User: The target is a C40 family peptidase from Streptomycetaceae.

Target sequence: YKRQPKGPGLGFCDRANGYAGGRCVASSTTGFDCSSLVQYGYWPTVQLPRTAAAQYNATSRRPVARGALKPGDLVFWSNRSGAIYHVGLYAGQSRILHAPKTGRDIRVEPIDTAMPAADYHGATRP

Starting minibinder: SEEEERKEIKELFEFFLEQIEFLQERRKKSSDKEEARKEIRNALGILRILLKLMPQYGIPSDELDKVRELVREFQ

Co-folded model of the target and the binder:
């Protein structure tokens, strides 16, 4: 009963995620993209959907004001059309823990410089 | 720089270890057990990600085992 299913971000491609040069490389790497990192952090207790936009939609009934952020809150950025394109985890002290690109290093960065500040969309608490 | 990033990751890891212990003690006295459980769950999410990073930053294995046990107890 202690055998855990493998979590997300461990060799799966989904739509635009896990690809390089039009080819799925997720099965040959152990890296994360922005939303698979969030899935990993909450697996298996909260099973969040695969994409940043889906994660926003699944958690948007619990919005969090910028001044009320707590560690573990999801922070989202959107483009000019309002489409969610990035998600990270609030890590306290105005910092974001996130994977900025598929297969790239996970980083801790200030919330105002992790992604363009004008793209800040909002935050939610799973 | 890599050295600054390593220091920040290690400090964040130690901060969350202390936070988990504090939250577990508060949970024992809390009248709202569901909200207290959610606070610990969310902090553990950050800690699990930090555990993934820590081998590349040289964190001692005994600290890793301590966190693995905390995660196991909370499943």
């Amino acid at each position: 009963y202690k055998r855990q299913p493998k979590g997300p971000g461990l060799g799966f491609c989904d739509r635009a995620n896990g690809y390089a040069g039009g080819r799925c490389v997720a099965s040959s790497t152990t890296g994360f993209d922005c939303s698979s990192l969030v899935q990993y952090g909450y697996w298996p207790t909260v099973q969040l959907p695969r994409t940043a936009a889906a994660q926003y939609n699944a958690t948007s009934r619990r919005p969090v004001a910028r001044g009320a952020l707590k560690p573990g809150d999801l922070v989202f950025w959107s483009n000019r059309s309002g489409a969610i394109y990035h998600v990270g985890l609030y890590a306290g002290q105005s910092r974001i823990l996130h994977a900025p690109k598929t297969g790239r290093d996970i980083r801790v960065e200030p919330i105002d410089t992790a992604m363009p500040a004008a793209d800040y969309h909002g935050a939610t608490r799973p | 720089s890599e050295e600054e990033e390593r220091k920040e990751i290690k400090e964040l890891f130690e901060f969350f270890l202390e936070q988990i212990e504090f939250l577990q003690e508060r949970r024992k006295k809390s009248s709202d057990k569901e909200e207290a459980r959610k606070e610990i769950r969310n902090a553990l999410g950050i800690l699990r990600i930090l555990l993934k990073l820590m081998p590349q930053y040289g964190i001692p294995s005994d600290e890793l085992d301590k966190v693995r046990e905390l995660v196991r107890e909370f499943q």

Model: All structures and binding effects here are computed from modelled interfaces, not measured.

User: Is the I49F candidate worth synthesizing if my goal is tighter binding?

Model: No, it is predicted to bind far worse. I49, on the binder's second helix, rests against target L37, G41 and L97. With phenylalanine, no reliable binding arrangement emerges, suggesting that this hydrophobic patch cannot accommodate the ring. The starting design remains our reference.

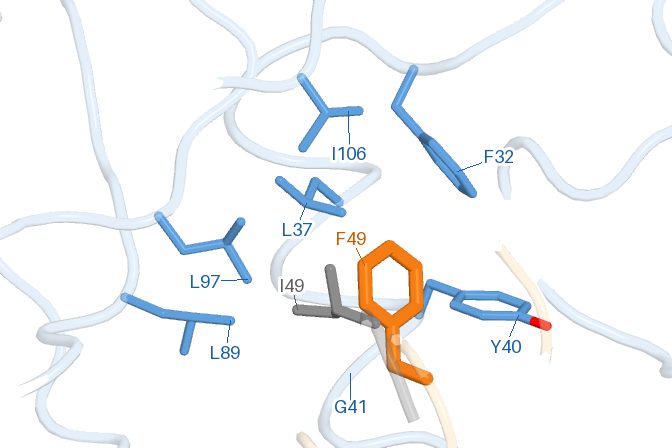
I49F near target L37, G41 and L97, with the old side chain gray, the new one orange and target residues blue. The close-ups each come from a single predicted structure, whose polar contacts are dashed; only those that persist from model to model count as bonds in the text.

User: Compare L12A with the reference: which binds more tightly?

Model: The reference does, by prediction. L12, on the binder's first helix, touches target V108, while the alanine candidate's placement is uncertain. A methyl group is probably too short to maintain that hydrophobic contact.

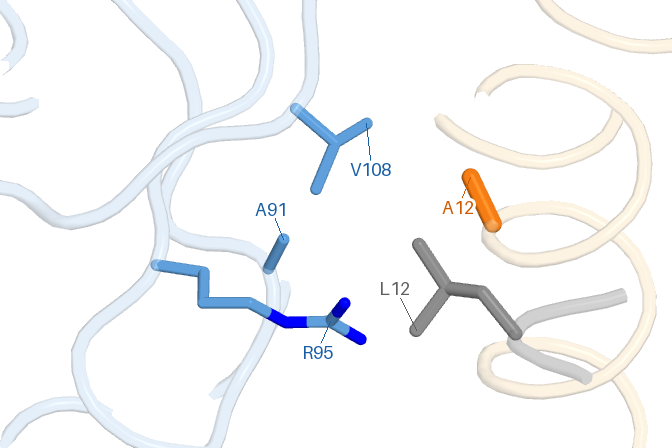
L12A near target A91, R95 and V108.

User: Does E8D hold on to the target more tightly?

Model: Seemingly yes; its predicted grip is far tighter. In the first helix, E8 forms a salt bridge with target R95. The shorter D8 gives that up and only grazes target V108, while binder E5 gains contact with target R107. The helix may settle more favorably, though these contacts hardly explain so large a gain. This candidate becomes the reference.

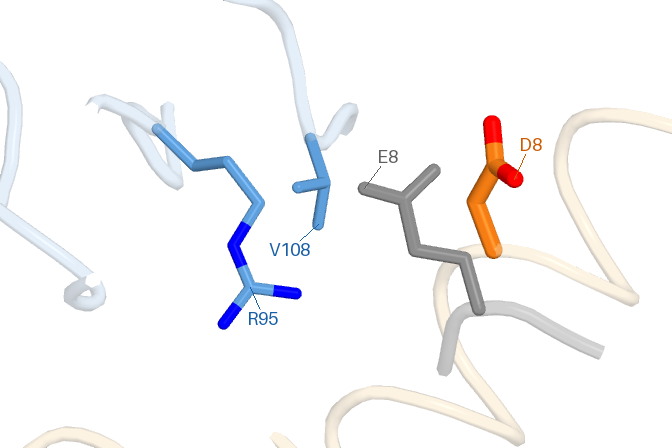
E8D near target R95 and V108.

User: Would F74R make a stronger or weaker binder?

Model: Much weaker, as modelled. F74 lies in the binder's terminal loop without any consistent target contact, yet arginine leaves the complex poorly defined. The contacts don't explain this; perhaps the phenylalanine supports the binder's own fold.

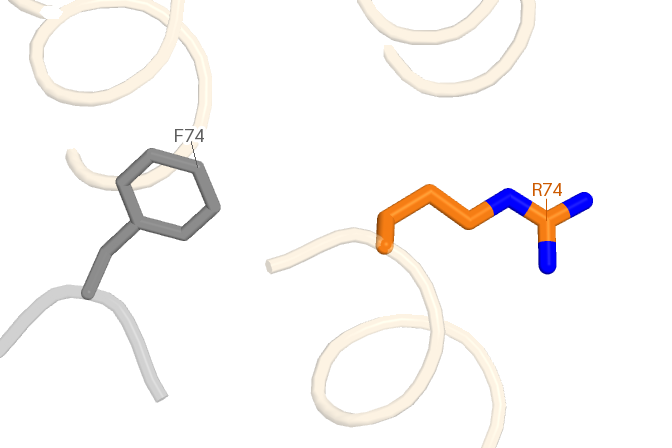
F74R overlaid on the earlier pose, with no target residue close enough to draw.

User: Consider I46K. Does it raise, lower, or preserve binding?

Model: It sharply lowers predicted binding. I46, on the second helix, nestles against target G72, L89 and L97, and the lysine candidate cannot be placed reliably. Burying a charge among those leucines is probably costly.

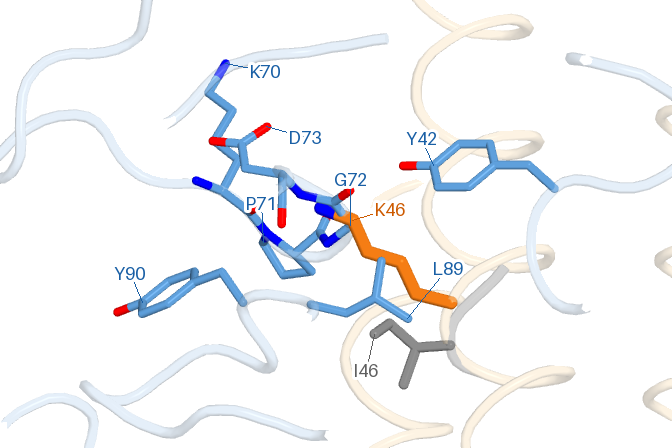
I46K overlaid on the earlier pose, near target G72 and L89.

User: Is E39L worth making for tighter binding?

Model: Probably not; predicted binding looks about the same. The second helix's E39 forms a salt bridge with target K70. Leucine instead touches target W43, with the binder sitting differently. Hydrophobic contact may offset the lost charge pair, but the shift makes that uncertain. E39 stays.

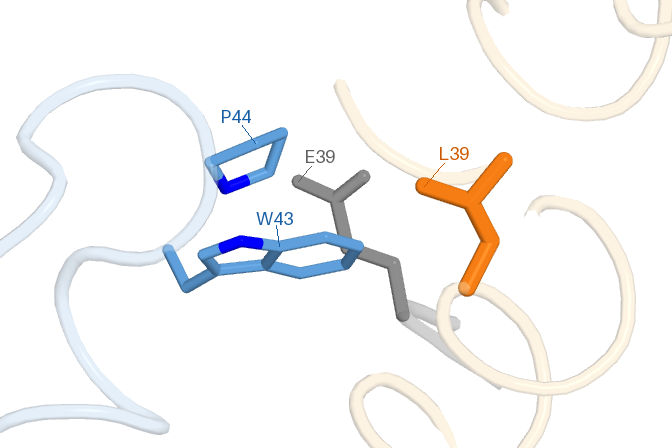
E39L near target W43 and P44, with the old binder overlaid on the new pose.

User: Which binds more tightly, G45A or the reference?

Model: G45A, according to the prediction. G45, in the binder's second helix, only brushes target G41, whereas alanine sits against both G41 and Y42. Its methyl plausibly fills a small gap and steadies the helix. Elsewhere, binder E35 gains a salt bridge with target R62, and binder E5 loses its packing against target R107. Like charges also approach: binder E2 nears target D105, and binder R41 nears target R62. G45A joins E8D in the reference.

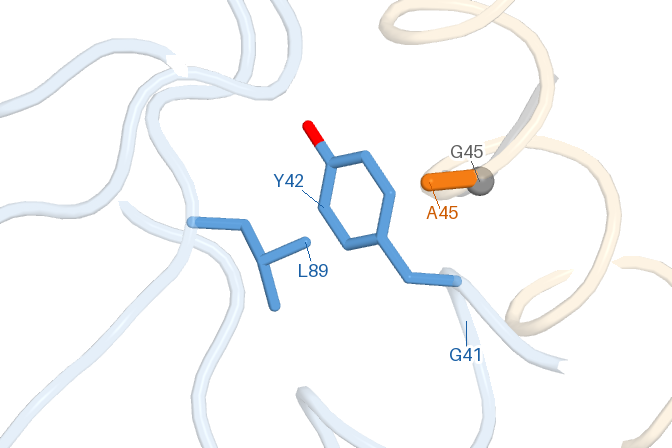
G45A near target G41, Y42 and L89.

User: Does R48K grip the target more tightly?

Model: Seemingly not; its modelled grip stays similar. On the second helix, both side chains hydrogen-bond to the backbone of target Y40 and W43 and lean on Y40, with lysine also touching G41. Either donor appears adequate, and R48 stays.

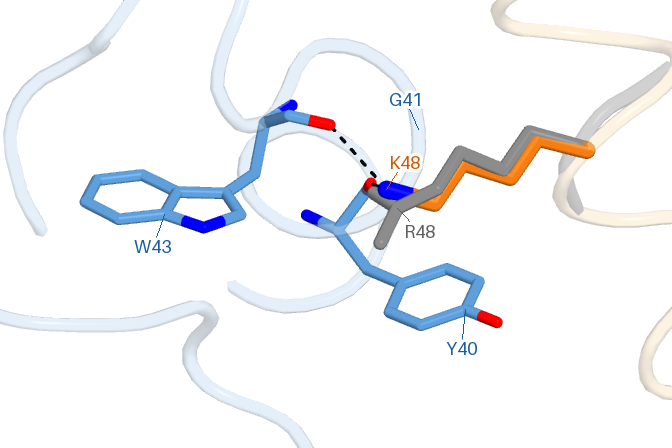
R48K near target Y40, G41 and W43.

User: With I46V, would you call the binder stronger or weaker?

Model: Weaker, by prediction. Binder I46 reaches target G72, L89, A91 and L97, but valine retains only L89, suggesting that it underfills this hydrophobic site. Binder N42 gains a hydrogen bond to target P126's backbone, while binder I9 and Q56 lose contact with target R107 and T29, respectively.

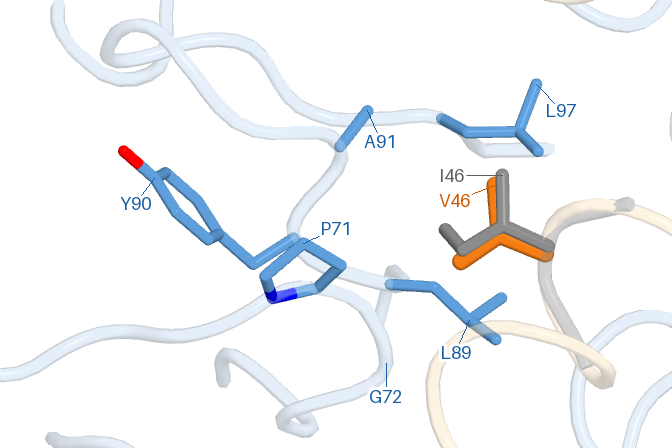
I46V near target G72, L89, A91 and L97.

User: Consider N42F. Does it raise, lower, or preserve binding?

Model: It greatly lowers computed binding. N42, on the second helix, lies against target Y42. With phenylalanine, the binder finds no convincing position, possibly because the ring is too bulky for this spot.

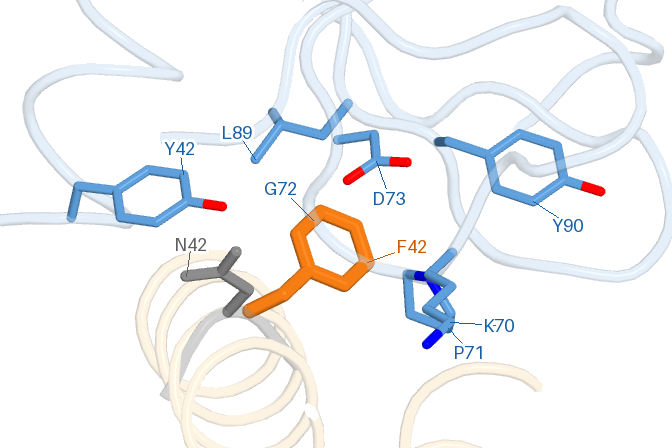
N42F overlaid on the earlier pose, near target Y42, P71 and G72.

User: Is R48N worth synthesizing for a tighter hold?

Model: Probably not; expected binding is essentially unchanged. Binder R48's hydrogen bonds to the backbone of target Y40 and W43 give way to packing and a backbone hydrogen bond at target G41. Binder Q56 also stops packing against target T29. A neutral donor apparently suffices here, but the reference keeps R48.

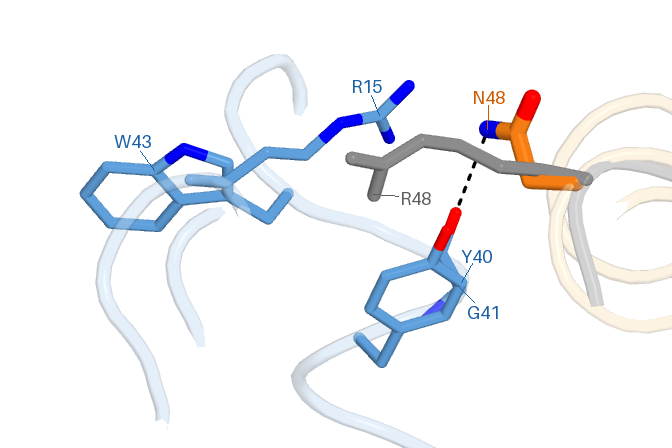
R48N near target Y40, G41 and W43.

User: Compare K52F with the reference: which binds more tightly?

Model: Neither; they are predicted to be equivalent. K52, on the second helix, contacts target Y40, and phenylalanine adds target F32. However, binder L53 and Q56 lose their contacts with target T29, perhaps cancelling the aromatic gain. K52 stays.

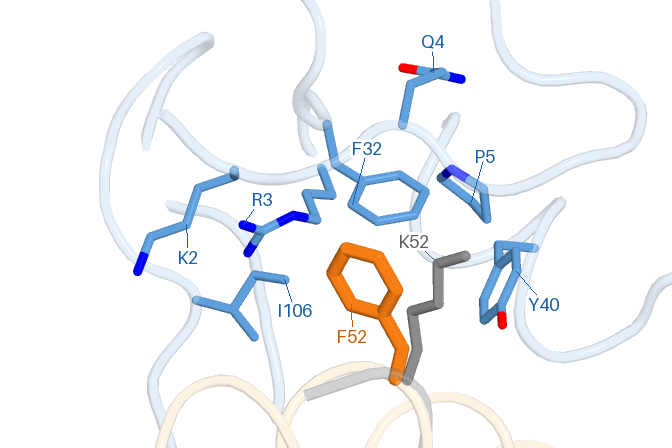
K52F near target F32 and Y40.

User: Does the N42H candidate hold on more tightly?

Model: Seemingly not; its predicted grip loosens dramatically. The binder sits differently, with histidine against target Y40 and W43 instead of Y42. As with phenylalanine, a ring may fit poorly in the original site.

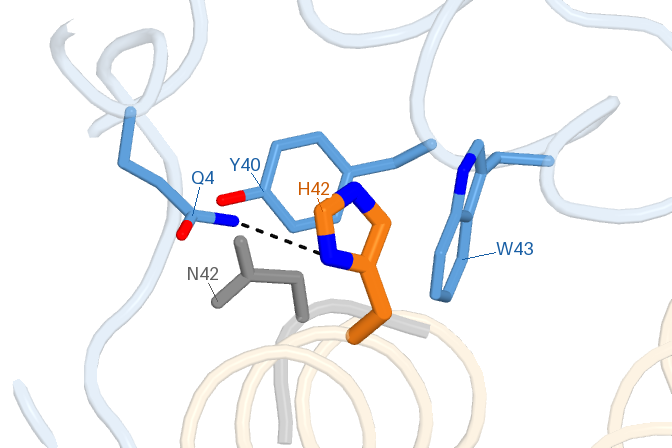
N42H near target Y40 and W43, with the old binder overlaid on the new pose.

User: Would the I9L replacement give a stronger or weaker binder?

Model: Neither; computed binding is comparable. The first helix's I9 touches target R107 and V108, while leucine keeps only V108. That hydrophobic contact may be enough. I9 stays.

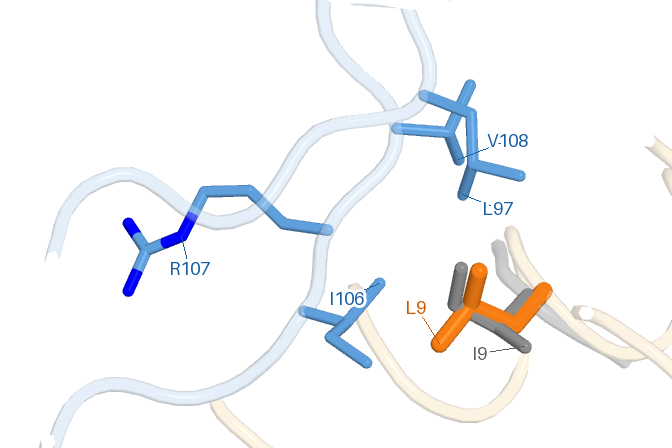
I9L near target R107 and V108.

User: Consider N42Q. Does it raise, lower, or preserve binding?

Model: It lowers predicted binding. Glutamine keeps the contact with target Y42, adds G72 and R125, and hydrogen-bonds to D73 and the backbone of P71. Yet binder I9 and F15 lose target R107 and Q93, respectively, and binder E2 no longer sits near the like-charged target D105. The longer side chain may gain local contacts at the expense of the first helix's fit.

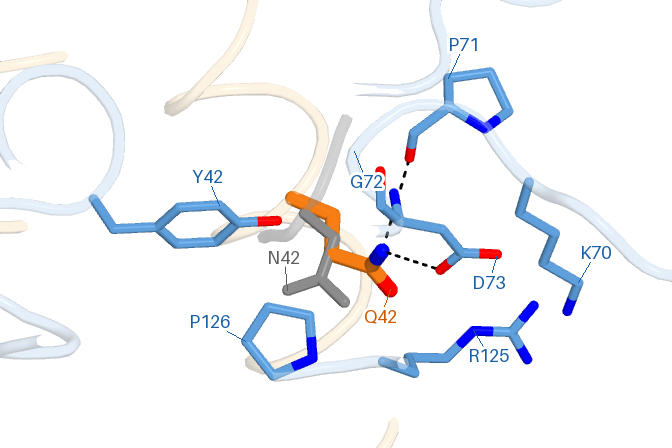
N42Q near target Y42, P71, D73 and R125.

User: Is F15H worth making if I want tighter binding?

Model: No, it is expected to bind worse. F15, on the first helix, rests on target Q93, which histidine scarcely reaches. Binder I9 also loses target R107. The smaller, more polar ring probably covers this surface less well.

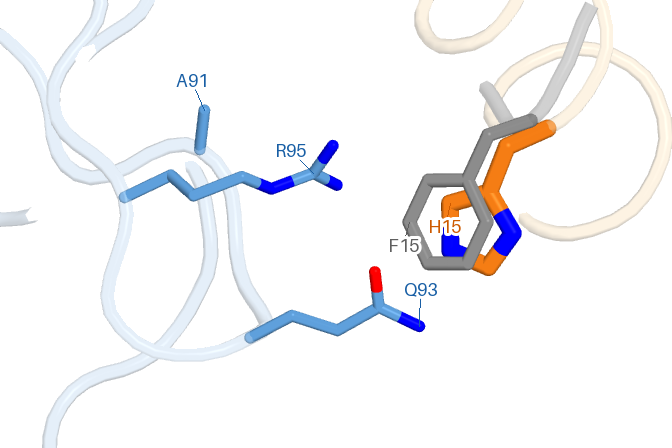
F15H near target A91, Q93 and R95.

User: Between I49V and the reference, which binds more tightly?

Model: The reference, as modelled. Binder I49 contacts target L37, G41, L89 and L97, whereas valine loses G41 and L89. Together with I49F, this suggests a site that valine underfills and phenylalanine crowds.

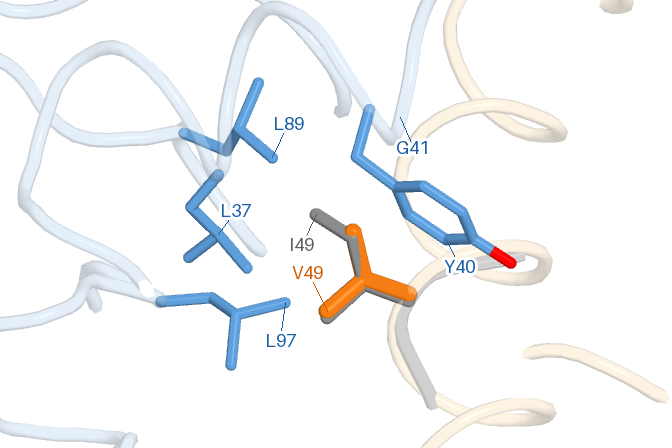
I49V near target L37, G41, L89 and L97.

User: Does R41Y hold the target more tightly?

Model: Seemingly not; its computed grip is far looser. R41, on the second helix, lies against target T45 and V46 and hydrogen-bonds to the backbone of P126. Tyrosine keeps only T45, and binder I9 and F15 lose target R107 and Q93. Like-charge pairings with target R62 and D105 disappear too, but arginine's reach and hydrogen bond apparently matter more.

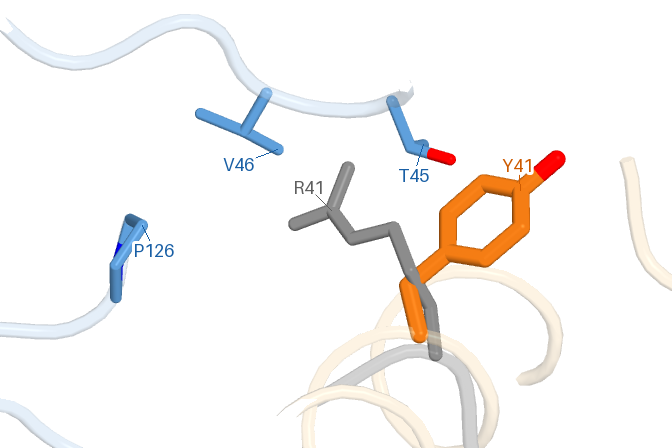
R41Y near target T45, V46 and P126.

User: Which design is best overall, and what does this target want from a binder?

Model: The best carries E8D and G45A, and is predicted to bind far better than the start, with a confidently modelled interface.

Final sequence: SEEEERKDIKELFEFFLEQIEFLQERRKKSSDKEEARKEIRNALAILRILLKLMPQYGIPSDELDKVRELVREFQ

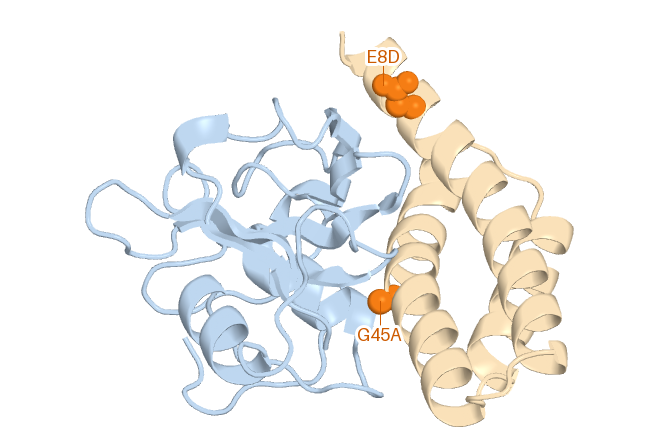
The final complex, with the target pale blue, the binder pale orange and the E8D and G45A side chains as orange spheres.

The predictions favor a closely fitted hydrophobic face on the binder's second helix: isoleucine at 46 and 49 against the target patch around L37, L89 and L97, and alanine at 45 against target G41 and Y42. Beside these, they favor a compact asparagine at binder position 42 and an arginine at 41 that reaches target P126's backbone.

On the first helix, they favor aspartate over glutamate at 8, with L12 and F15 covering target A91, V108 and Q93. Binder positions 9, 39, 48 and 52 tolerate the replacements tried without improving, though E39L changes how the binder sits, and every residue tried at 48 donates a hydrogen bond to the target backbone.

In the binder, the predictions argue against trimming 12, 46 or 49, placing lysine at 46 or phenylalanine at 49, and enlarging 42, even when that adds local contacts. They also disfavor F15H, R41Y and F74R, although F74 has no steady contact with the target.